User: The target is a cupin domain protein from Rhodobacterales: MPYPDFITAFPSIDVPFPDDVVQTAVVKSEHGLVAFFTFPKDMELPTHAHGAQWGTVVEGEIELTIGGETKIYKAGDSYSIPAGVEHGALIKAGTRVIDAFEEADRYALKG

The starting nanobody, numbered sequentially like the target, is: QVQLVESGGGMVQPGGSLRLSCAASGFTVIDYFMSWVRRAPGKGPEWVSTINGGRSQINYADSVKGRFTISRDNAKNTLYLQMNSLKPEDTALYYCAADKGFGPKIHWGQGTQVTVSS

Predicted starting complex, target first:
């Protein structure tokens, strides 16, 4: 199930990737941001760290490694990544997640 | 500090081949999304291919699948794009890009020109 049009109308992240690789929609406040992701293709997210993140799998599956511990998350599962903790992911094609970040400037957005 | 330098572009006839290189310094290519992105005259950027992670997850744009092969040499800290069966529509400035998690900072090279014409 794709996100509804009023969600996909939010600004997207400023990256050179087309919609058939990753689709992004972002809501921003002074307190952080919420990002709606769709991954039409398999994706490996390199290990990185930033401020705190919470997320939930809306559809599909991710293999998420947090602080060296790997688990598989499916629709309805959520994950909490403390600030500064390294993490990376293997994302199956067709996956949708909603991620919230405490850093309001986590992503640069297309104007 | 961080630099990406593309090379290997040039003129080639339709059906020909080229291999592009992207030499990286100031970071380790295995730890990043490494991508090729191209910009045809008068057009916006078009993603071509990405290789990322220690498991070398690879993706291609549909328009190049089966003709282009992305690879990297971790010992030389270099990204490659083997381009076969080139078509006039592949004519573009080809950029190498490095990114850890969709920004906010993406590192770009200056590009190498590929021209496919009779």
């Amino acid at each position: 199930m794709p996100y509804p049009d009023f969600i996909t109308a939010f600004p997207s992240i400023d990256v050179p990737f087309p919609d058939d690789v990753v689709q992004t929609a972002v809501v921003k406040s002074e307190h952080g941001l919420v990002a709606f992701f769709t991954f039409p293709k398999d994706m490996e997210l390199p290990t990185h760290a930033h401020g705190a993140q919470w997320g939930t799998v809306v559809e599909g599956e991710i293999e998420l490694t947090i602080g060296g511990e790997t688990k598989i998350y499916k629709a309805g599962d959520s994950y909490s990544i403390p600030a500064g903790v390294e993490h990376g992911a293997l994302i199956k094609a067709g996956t949708r997640v909603i991620d919230a970040f405490e850093e309001a400037d986590r992503y640069a957005l297309k104007g | 500090q961080v630099q990406l330098v593309e090379s290997g572009g040039g003129m080639v006839q339709p059906g020909g081949s080229l291999r592009l290189s992207c030499a990286a310094s100031g970071f380790t290519v295995i730890d990043y999304f490494m991508s090729w992105v191209r910009r045809a005259p008068g057009k916006g950027p078009e993603w071509v291919s990405t290789i990322n992670g220690g498991r070398s997850q690879i993706n291609y744009a549909d328009s190049v699948k089966g003709r282009f092969t992305i690879s990297r040499d971790n010992a030389k800290n270099t990204l490659y794009l083997q381009m076969n069966s080139l078509k006039p529509e592949d004519t573009a400035l080809y950029y190498c890009a490095a990114d850890k998690g969709f920004g906010p900072k993406i590192h770009w090279g200056q590009g190498t020109q590929v021209t496919v014409s009779s």

Model: Every structure and outcome here is a prediction, and none is measured.

User: The binder's Gln57 rests on target Asp42 and Met43, while its Pro104 grazes target Asp105 through Ala108. Is asparagine in place of Gln57, with tyrosine in place of Pro104, beneficial?

Model: No, the pair is predicted to be detrimental, so the start remains the working design. No reliable pose emerges, and neither substitution can be singled out.

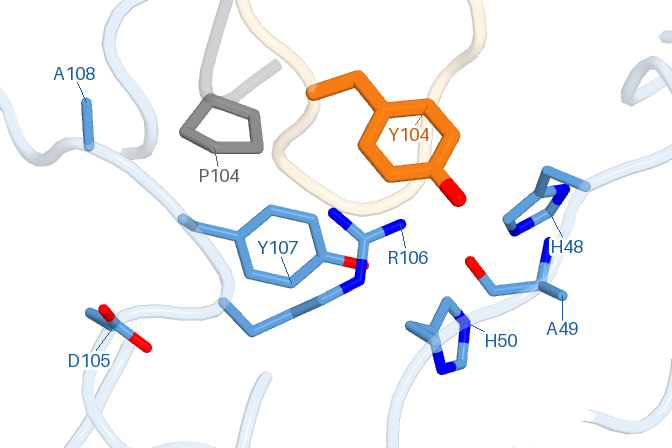
Tyrosine (orange) in place of Pro104 (gray), overlaid on the earlier pose, with target His48 to His50 and Asp105 to Ala108 in blue. These views use one predicted model apiece and draw its polar contacts as dashes; the text counts only contacts that most of the models share.

User: Suppose we put valine in place of Arg55, which touches target Leu90. What happens?

Model: Binding is expected to weaken. The binder's placement becomes uncertain, so contacts offer no explanation.

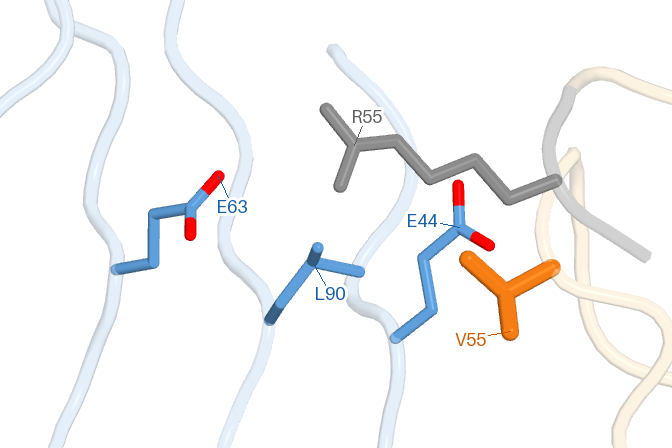
Valine in place of Arg55, with target Glu44, Glu63 and Leu90.

User: The binder's Gly54 hydrogen-bonds to target Glu44 through its backbone. True or false: with arginine in place of Gly54, it binds less well.

Model: False; predicted binding improves, and this becomes the working design. The backbone bond persists with no new contact. Positive charge may suit this acidic neighbourhood.

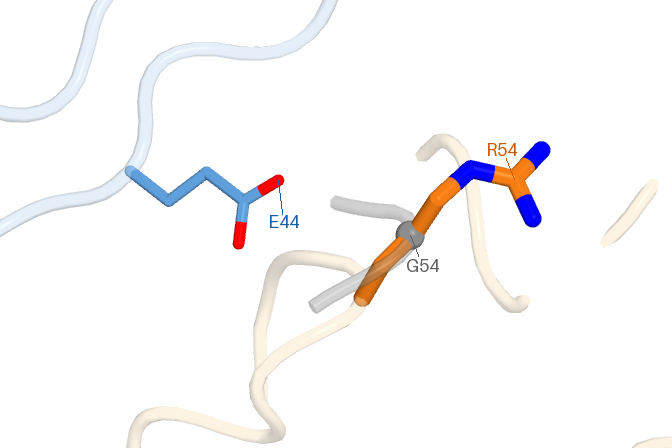
Arginine in place of Gly54, with target Glu44.

User: The binder's Phe102 nestles among target Val15, Phe17, Val22, Phe37, Phe39, Met43, Leu45 and Tyr107. Does leucine in place of Phe102 strengthen, weaken or preserve binding?

Model: Weakens it, by this prediction. Leucine reaches only target Phe17, Val22 and Phe37, although binder Trp47 picks up Phe17. With no accompanying substitution, it probably underfills this hydrophobic pocket.

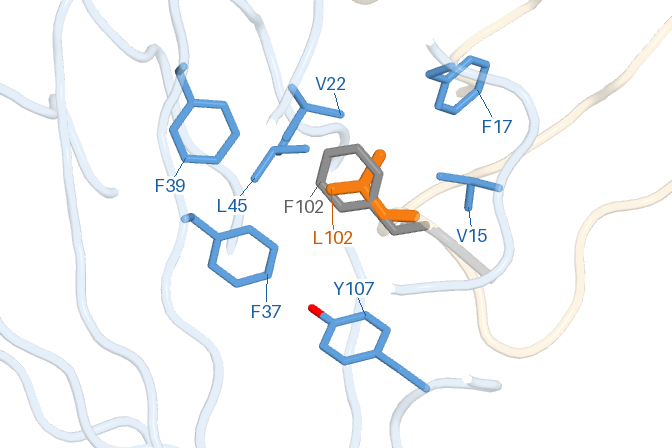
Leucine in place of Phe102, with target residues including Phe17, Val22 and Phe37.

User: I'm worried about combining that leucine with isoleucine in place of Phe33, which touches target Phe17, Met43, Leu45 and Pro46. Should I be?

Model: No, predicted binding roughly matches the working design, which stays unchanged. Ile33 touches target Phe17 and Pro46, Leu102 touches target Phe17 and Phe37, and binder Asn52 settles against target Glu44. Ile33 seems to offset the leucine's cost, perhaps by easing crowding.

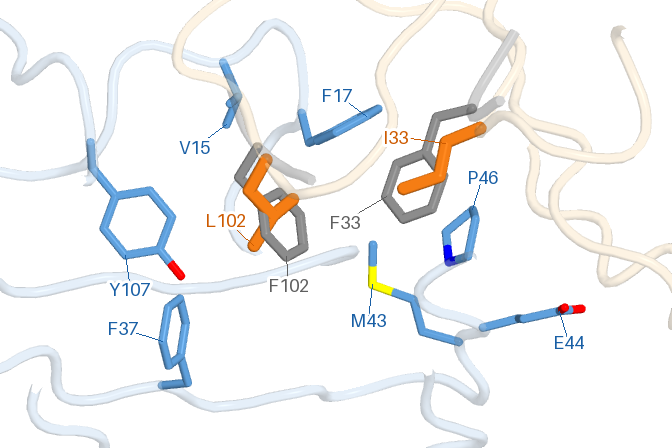
Isoleucine in place of Phe33 and leucine in place of Phe102, with target residues including Phe17, Phe37 and Pro46.

User: Should a design with aspartate in place of Phe102, in that same pocket, bind worse than the working design?

Model: Yes, it is predicted to, and it has no dependable pose. Burying a charge among hydrophobic side chains is probably costly.

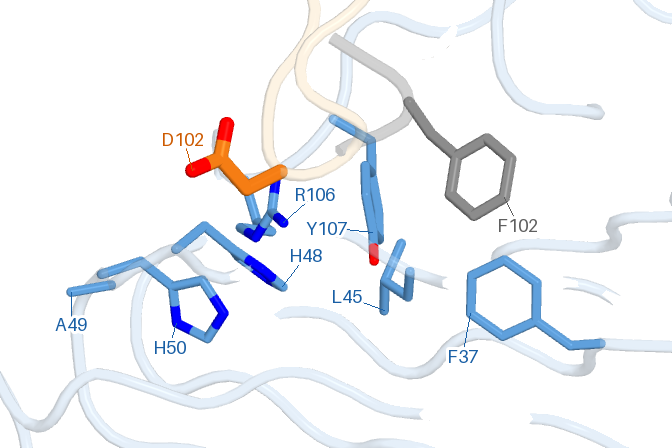
Aspartate in place of Phe102, overlaid on the earlier pose, with target residues including Phe37, Leu45 and Tyr107.

User: The binder's Asn52 hydrogen-bonds to the backbone of target Glu44. Is threonine in place of Asn52, with leucine in place of Phe33, beneficial?

Model: Yes, the predicted gain is large, and both join the working design. Leu33 keeps only target Phe17 and Pro46, while Thr52 lies against target Glu44 and Pro46. Binder Asn59 gains a hydrogen bond to the target backbone at Asp42, and binder Gln57 loses one at Glu44. The more compact pair may seat better, but their contributions cannot be separated.

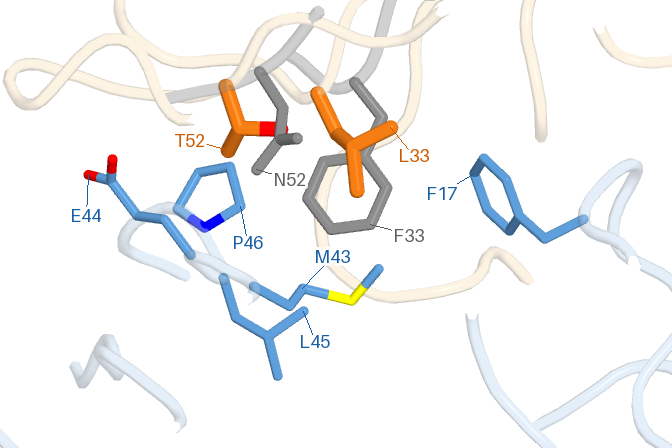
Leucine in place of Phe33 and threonine in place of Asn52, with target Phe17 and Met43 to Pro46.

User: Suppose we introduce tryptophan in place of Asp99, which skims target Pro46, and asparagine in place of Pro104, which skims target Asp105 through Ala108. What happens?

Model: Predicted binding weakens greatly, with no trustworthy pose. Added bulk or lost rigidity could disturb CDR3.

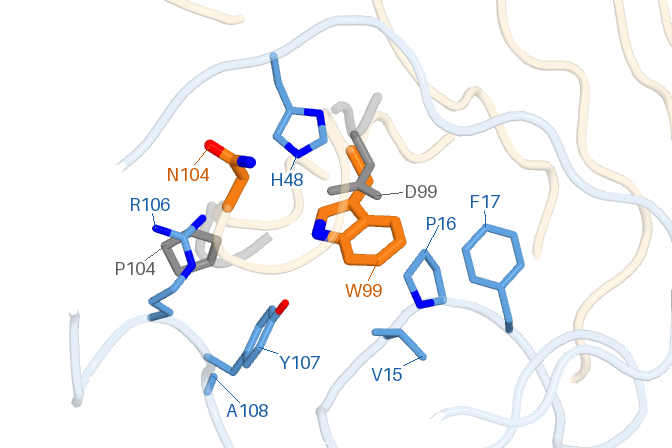
Tryptophan in place of Asp99 and asparagine in place of Pro104, with target residues including Phe17, His48 and Tyr107.

User: True or false: isoleucine in place of Gln57, which lies on target Asp42 and Met43, leaves the binder worse off.

Model: False; it is predicted to bind far better and becomes the working design. Ile57 keeps both contacts and adds target Leu90, while binder Thr52 and the Gly53 backbone gain hydrogen bonds to target Glu44. A branched hydrophobic side chain likely suits this patch and helps seat CDR2.

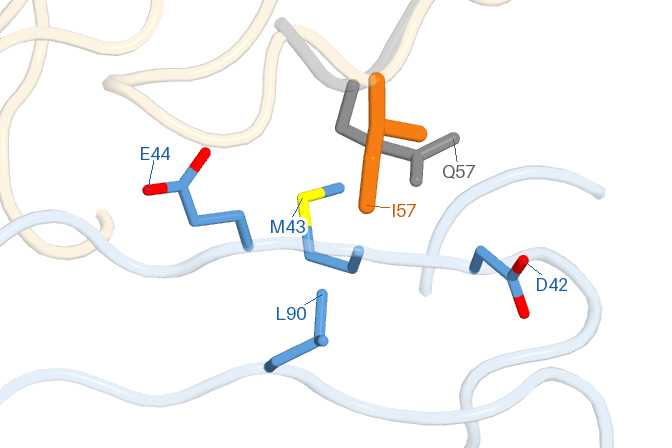
Isoleucine in place of Gln57, with target Asp42, Met43, Glu44 and Leu90.

User: Binder Thr50 presses on target Phe17, and binder Ser56 brushes target Glu44. What is your estimate for serine in place of Thr50 plus phenylalanine in place of Ser56?

Model: Weaker binding, as modelled. Ser50 hardly reaches Phe17, Phe56 only brushes Glu44, and binder Gly53 loses its bond to Glu44. Threonine's missing methyl may matter, but either substitution could be responsible.

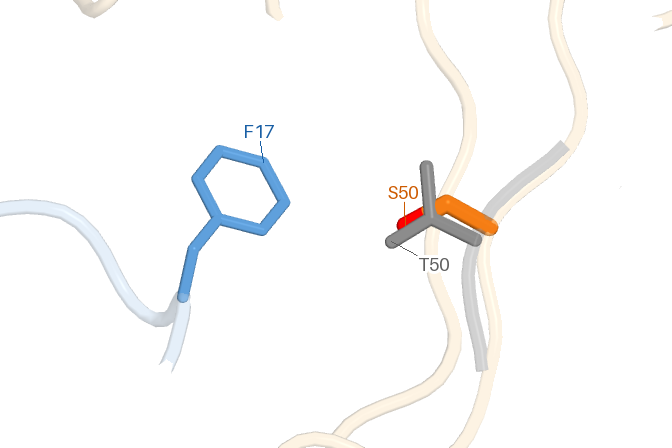
Serine in place of Thr50, with target Phe17.

User: The binder's Pro104 now rests against target Tyr107. I'm worried tyrosine in place of Pro104, by itself, might wreck binding. Should I be?

Model: Yes, binding is predicted to worsen sharply. Tyr104 merely grazes target Arg106, binder Gly101 loses its hydrogen bond there, and binder Phe102 loses target Val15 and Phe37. Proline probably holds CDR3 in shape.

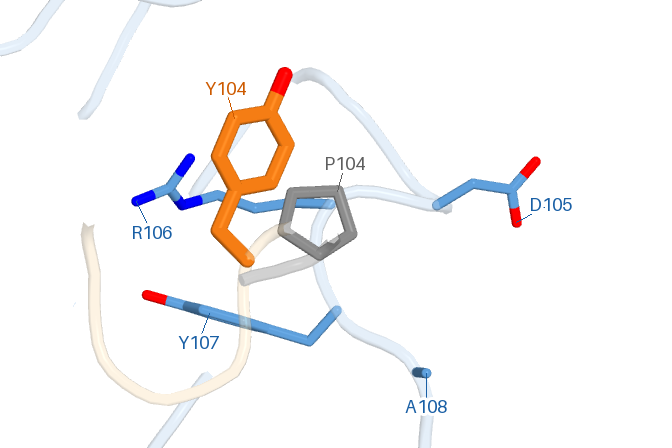
Tyrosine in place of Pro104, with target Asp105 to Ala108.

User: We are deciding what to keep. Should valine in place of Ile57, which touches target Asp42, Met43 and Leu90, make binding worse?

Model: No, it is predicted to be about the same, and the working design keeps isoleucine. Valine loses only the Leu90 contact, suggesting that one is dispensable.

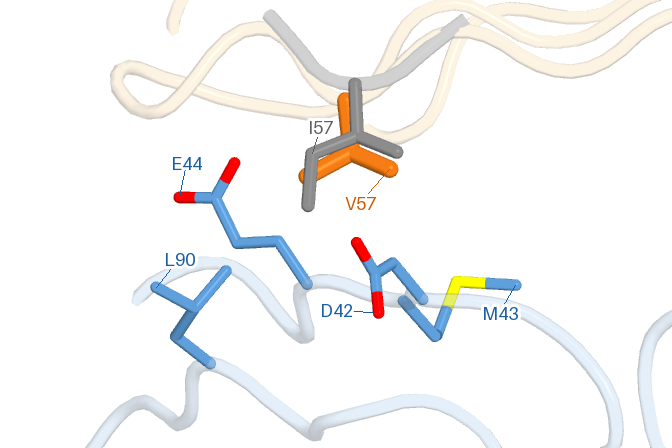
Valine in place of Ile57, with target Asp42, Met43, Glu44 and Leu90.

User: Can methionine in place of Pro104, against target Tyr107, be regarded as beneficial?

Model: No, it is predicted to be very detrimental. Methionine contacts target Asp105 and Arg106 instead, which apparently cannot make up for proline's rigid ring.

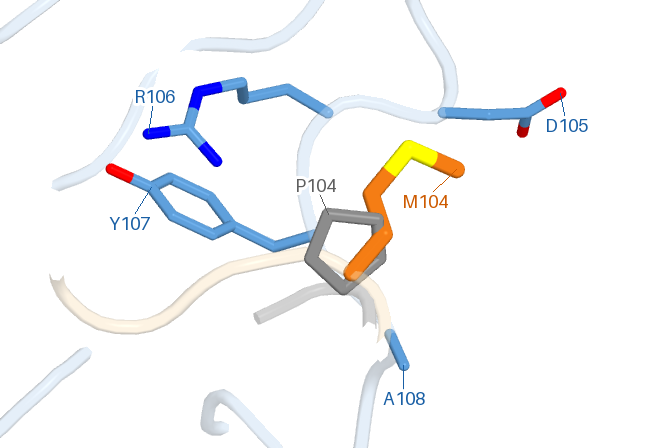
Methionine in place of Pro104, with target Asp105 to Ala108.

User: Suppose leucine goes in place of Gly101, whose backbone hydrogen-bonds to target Arg106. What happens?

Model: Expected binding falls steeply. Leucine touches target Leu45 and His48, and binder Ile57 adds target Glu44, but the hydrogen bond disappears. The loop may need glycine's small size or backbone freedom.

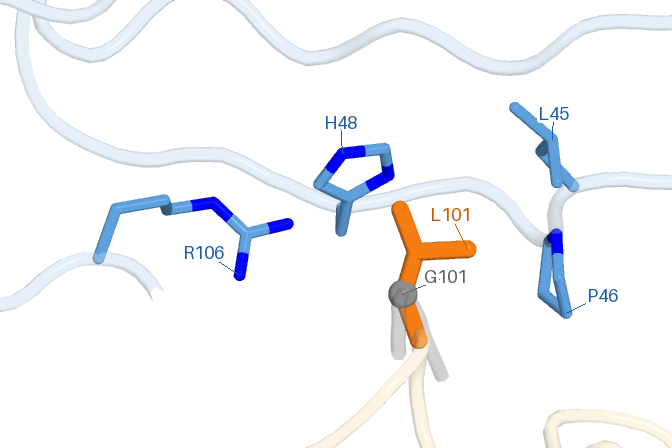
Leucine in place of Gly101, with target Leu45, Pro46, His48 and Arg106.

User: True or false: with tyrosine in place of Asp31, which scarcely meets target Pro46, the binder binds less well.

Model: True, according to the prediction. Tyrosine meets Pro46 just as faintly, so the contacts do not explain the loss.

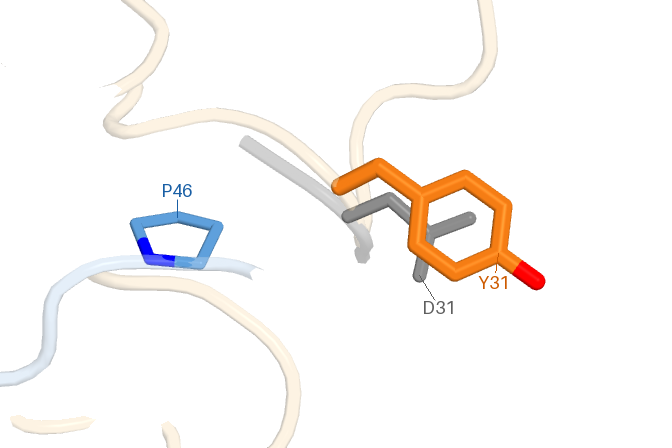
Tyrosine in place of Asp31, with target Pro46.

User: Binder Thr52 hydrogen-bonds to target Glu44, and binder Ile57 covers target Asp42, Met43 and Leu90. Does histidine in place of Thr52, with phenylalanine in place of Ile57, strengthen, weaken or preserve binding?

Model: Weakens it greatly, by this prediction. His52 trades Glu44 for Met43, and Phe57 loses Leu90. The binder also loses Gly53's bond to target Glu44, Arg55's salt bridge to target Glu63 and Asn59's contact with target Lys41. One or both rings may displace CDR2.

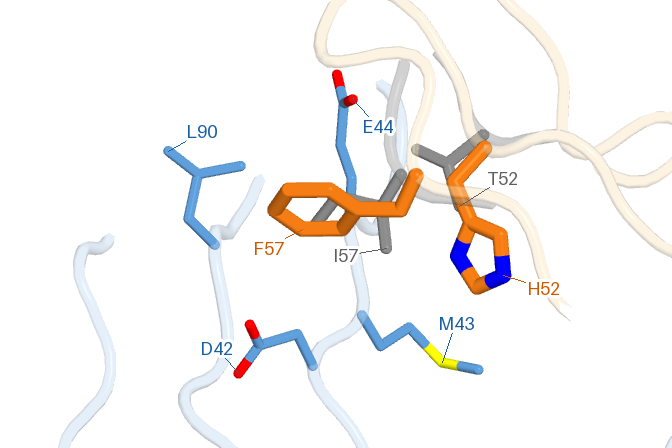
Histidine in place of Thr52 and phenylalanine in place of Ile57, with target Asp42, Met43, Glu44 and Leu90.

User: Should I worry about serine in place of Gly53, given that glycine's backbone bond to target Glu44?

Model: No, predicted binding is little changed, and glycine stays. Serine keeps that bond, adds another to Glu44 and touches target Pro46, without evident benefit.

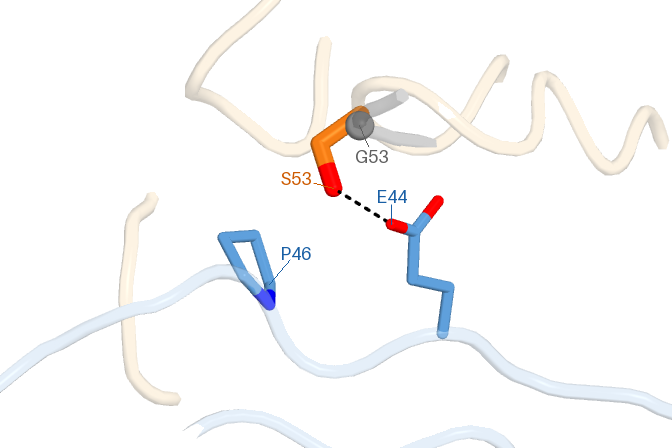
Serine in place of Gly53, with target Glu44 and Pro46.

User: Which design ranks best overall?

Model: The one carrying Leu33, Thr52, Arg54 and Ile57, predicted to bind far better than the start through a confidently modelled interface: QVQLVESGGGMVQPGGSLRLSCAASGFTVIDYLMSWVRRAPGKGPEWVSTITGRRSIINYADSVKGRFTISRDNAKNTLYLQMNSLKPEDTALYYCAADKGFGPKIHWGQGTQVTVSS

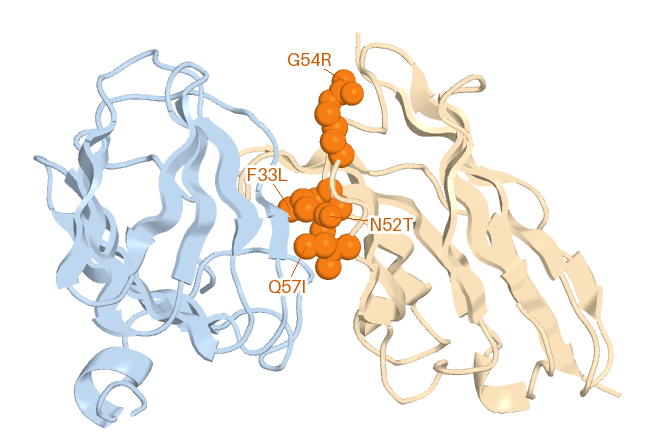
The final complex, with the target pale blue, the binder pale orange and side chains differing from the start as orange spheres.

User: What does this target want from a binder?

Model: In CDR3, the predictions favor Phe102 filling the hydrophobic pocket, Gly101 and Gly103 bonding through their backbones to target Arg106, and Pro104 against target Tyr107.

In CDR2, they favor hydrogen bonds to target Glu44 from Thr52 and the backbone of positions 53 to 55, with glycine or serine at 53, arginine at 54 and 55, and isoleucine or valine at 57. Nearby, binder Leu33, favored together with Thr52, joins Thr50 against target Phe17. Framework Val37, Trp47 and Trp108 cover target Pro16, Pro18 and Val21, though no design varies them.

The predictions disfavor aspartate at binder position 102, leucine there on its own, replacing Pro104, leucine at 101, valine at 55, tyrosine at 31, and paired rings at 52 and 57.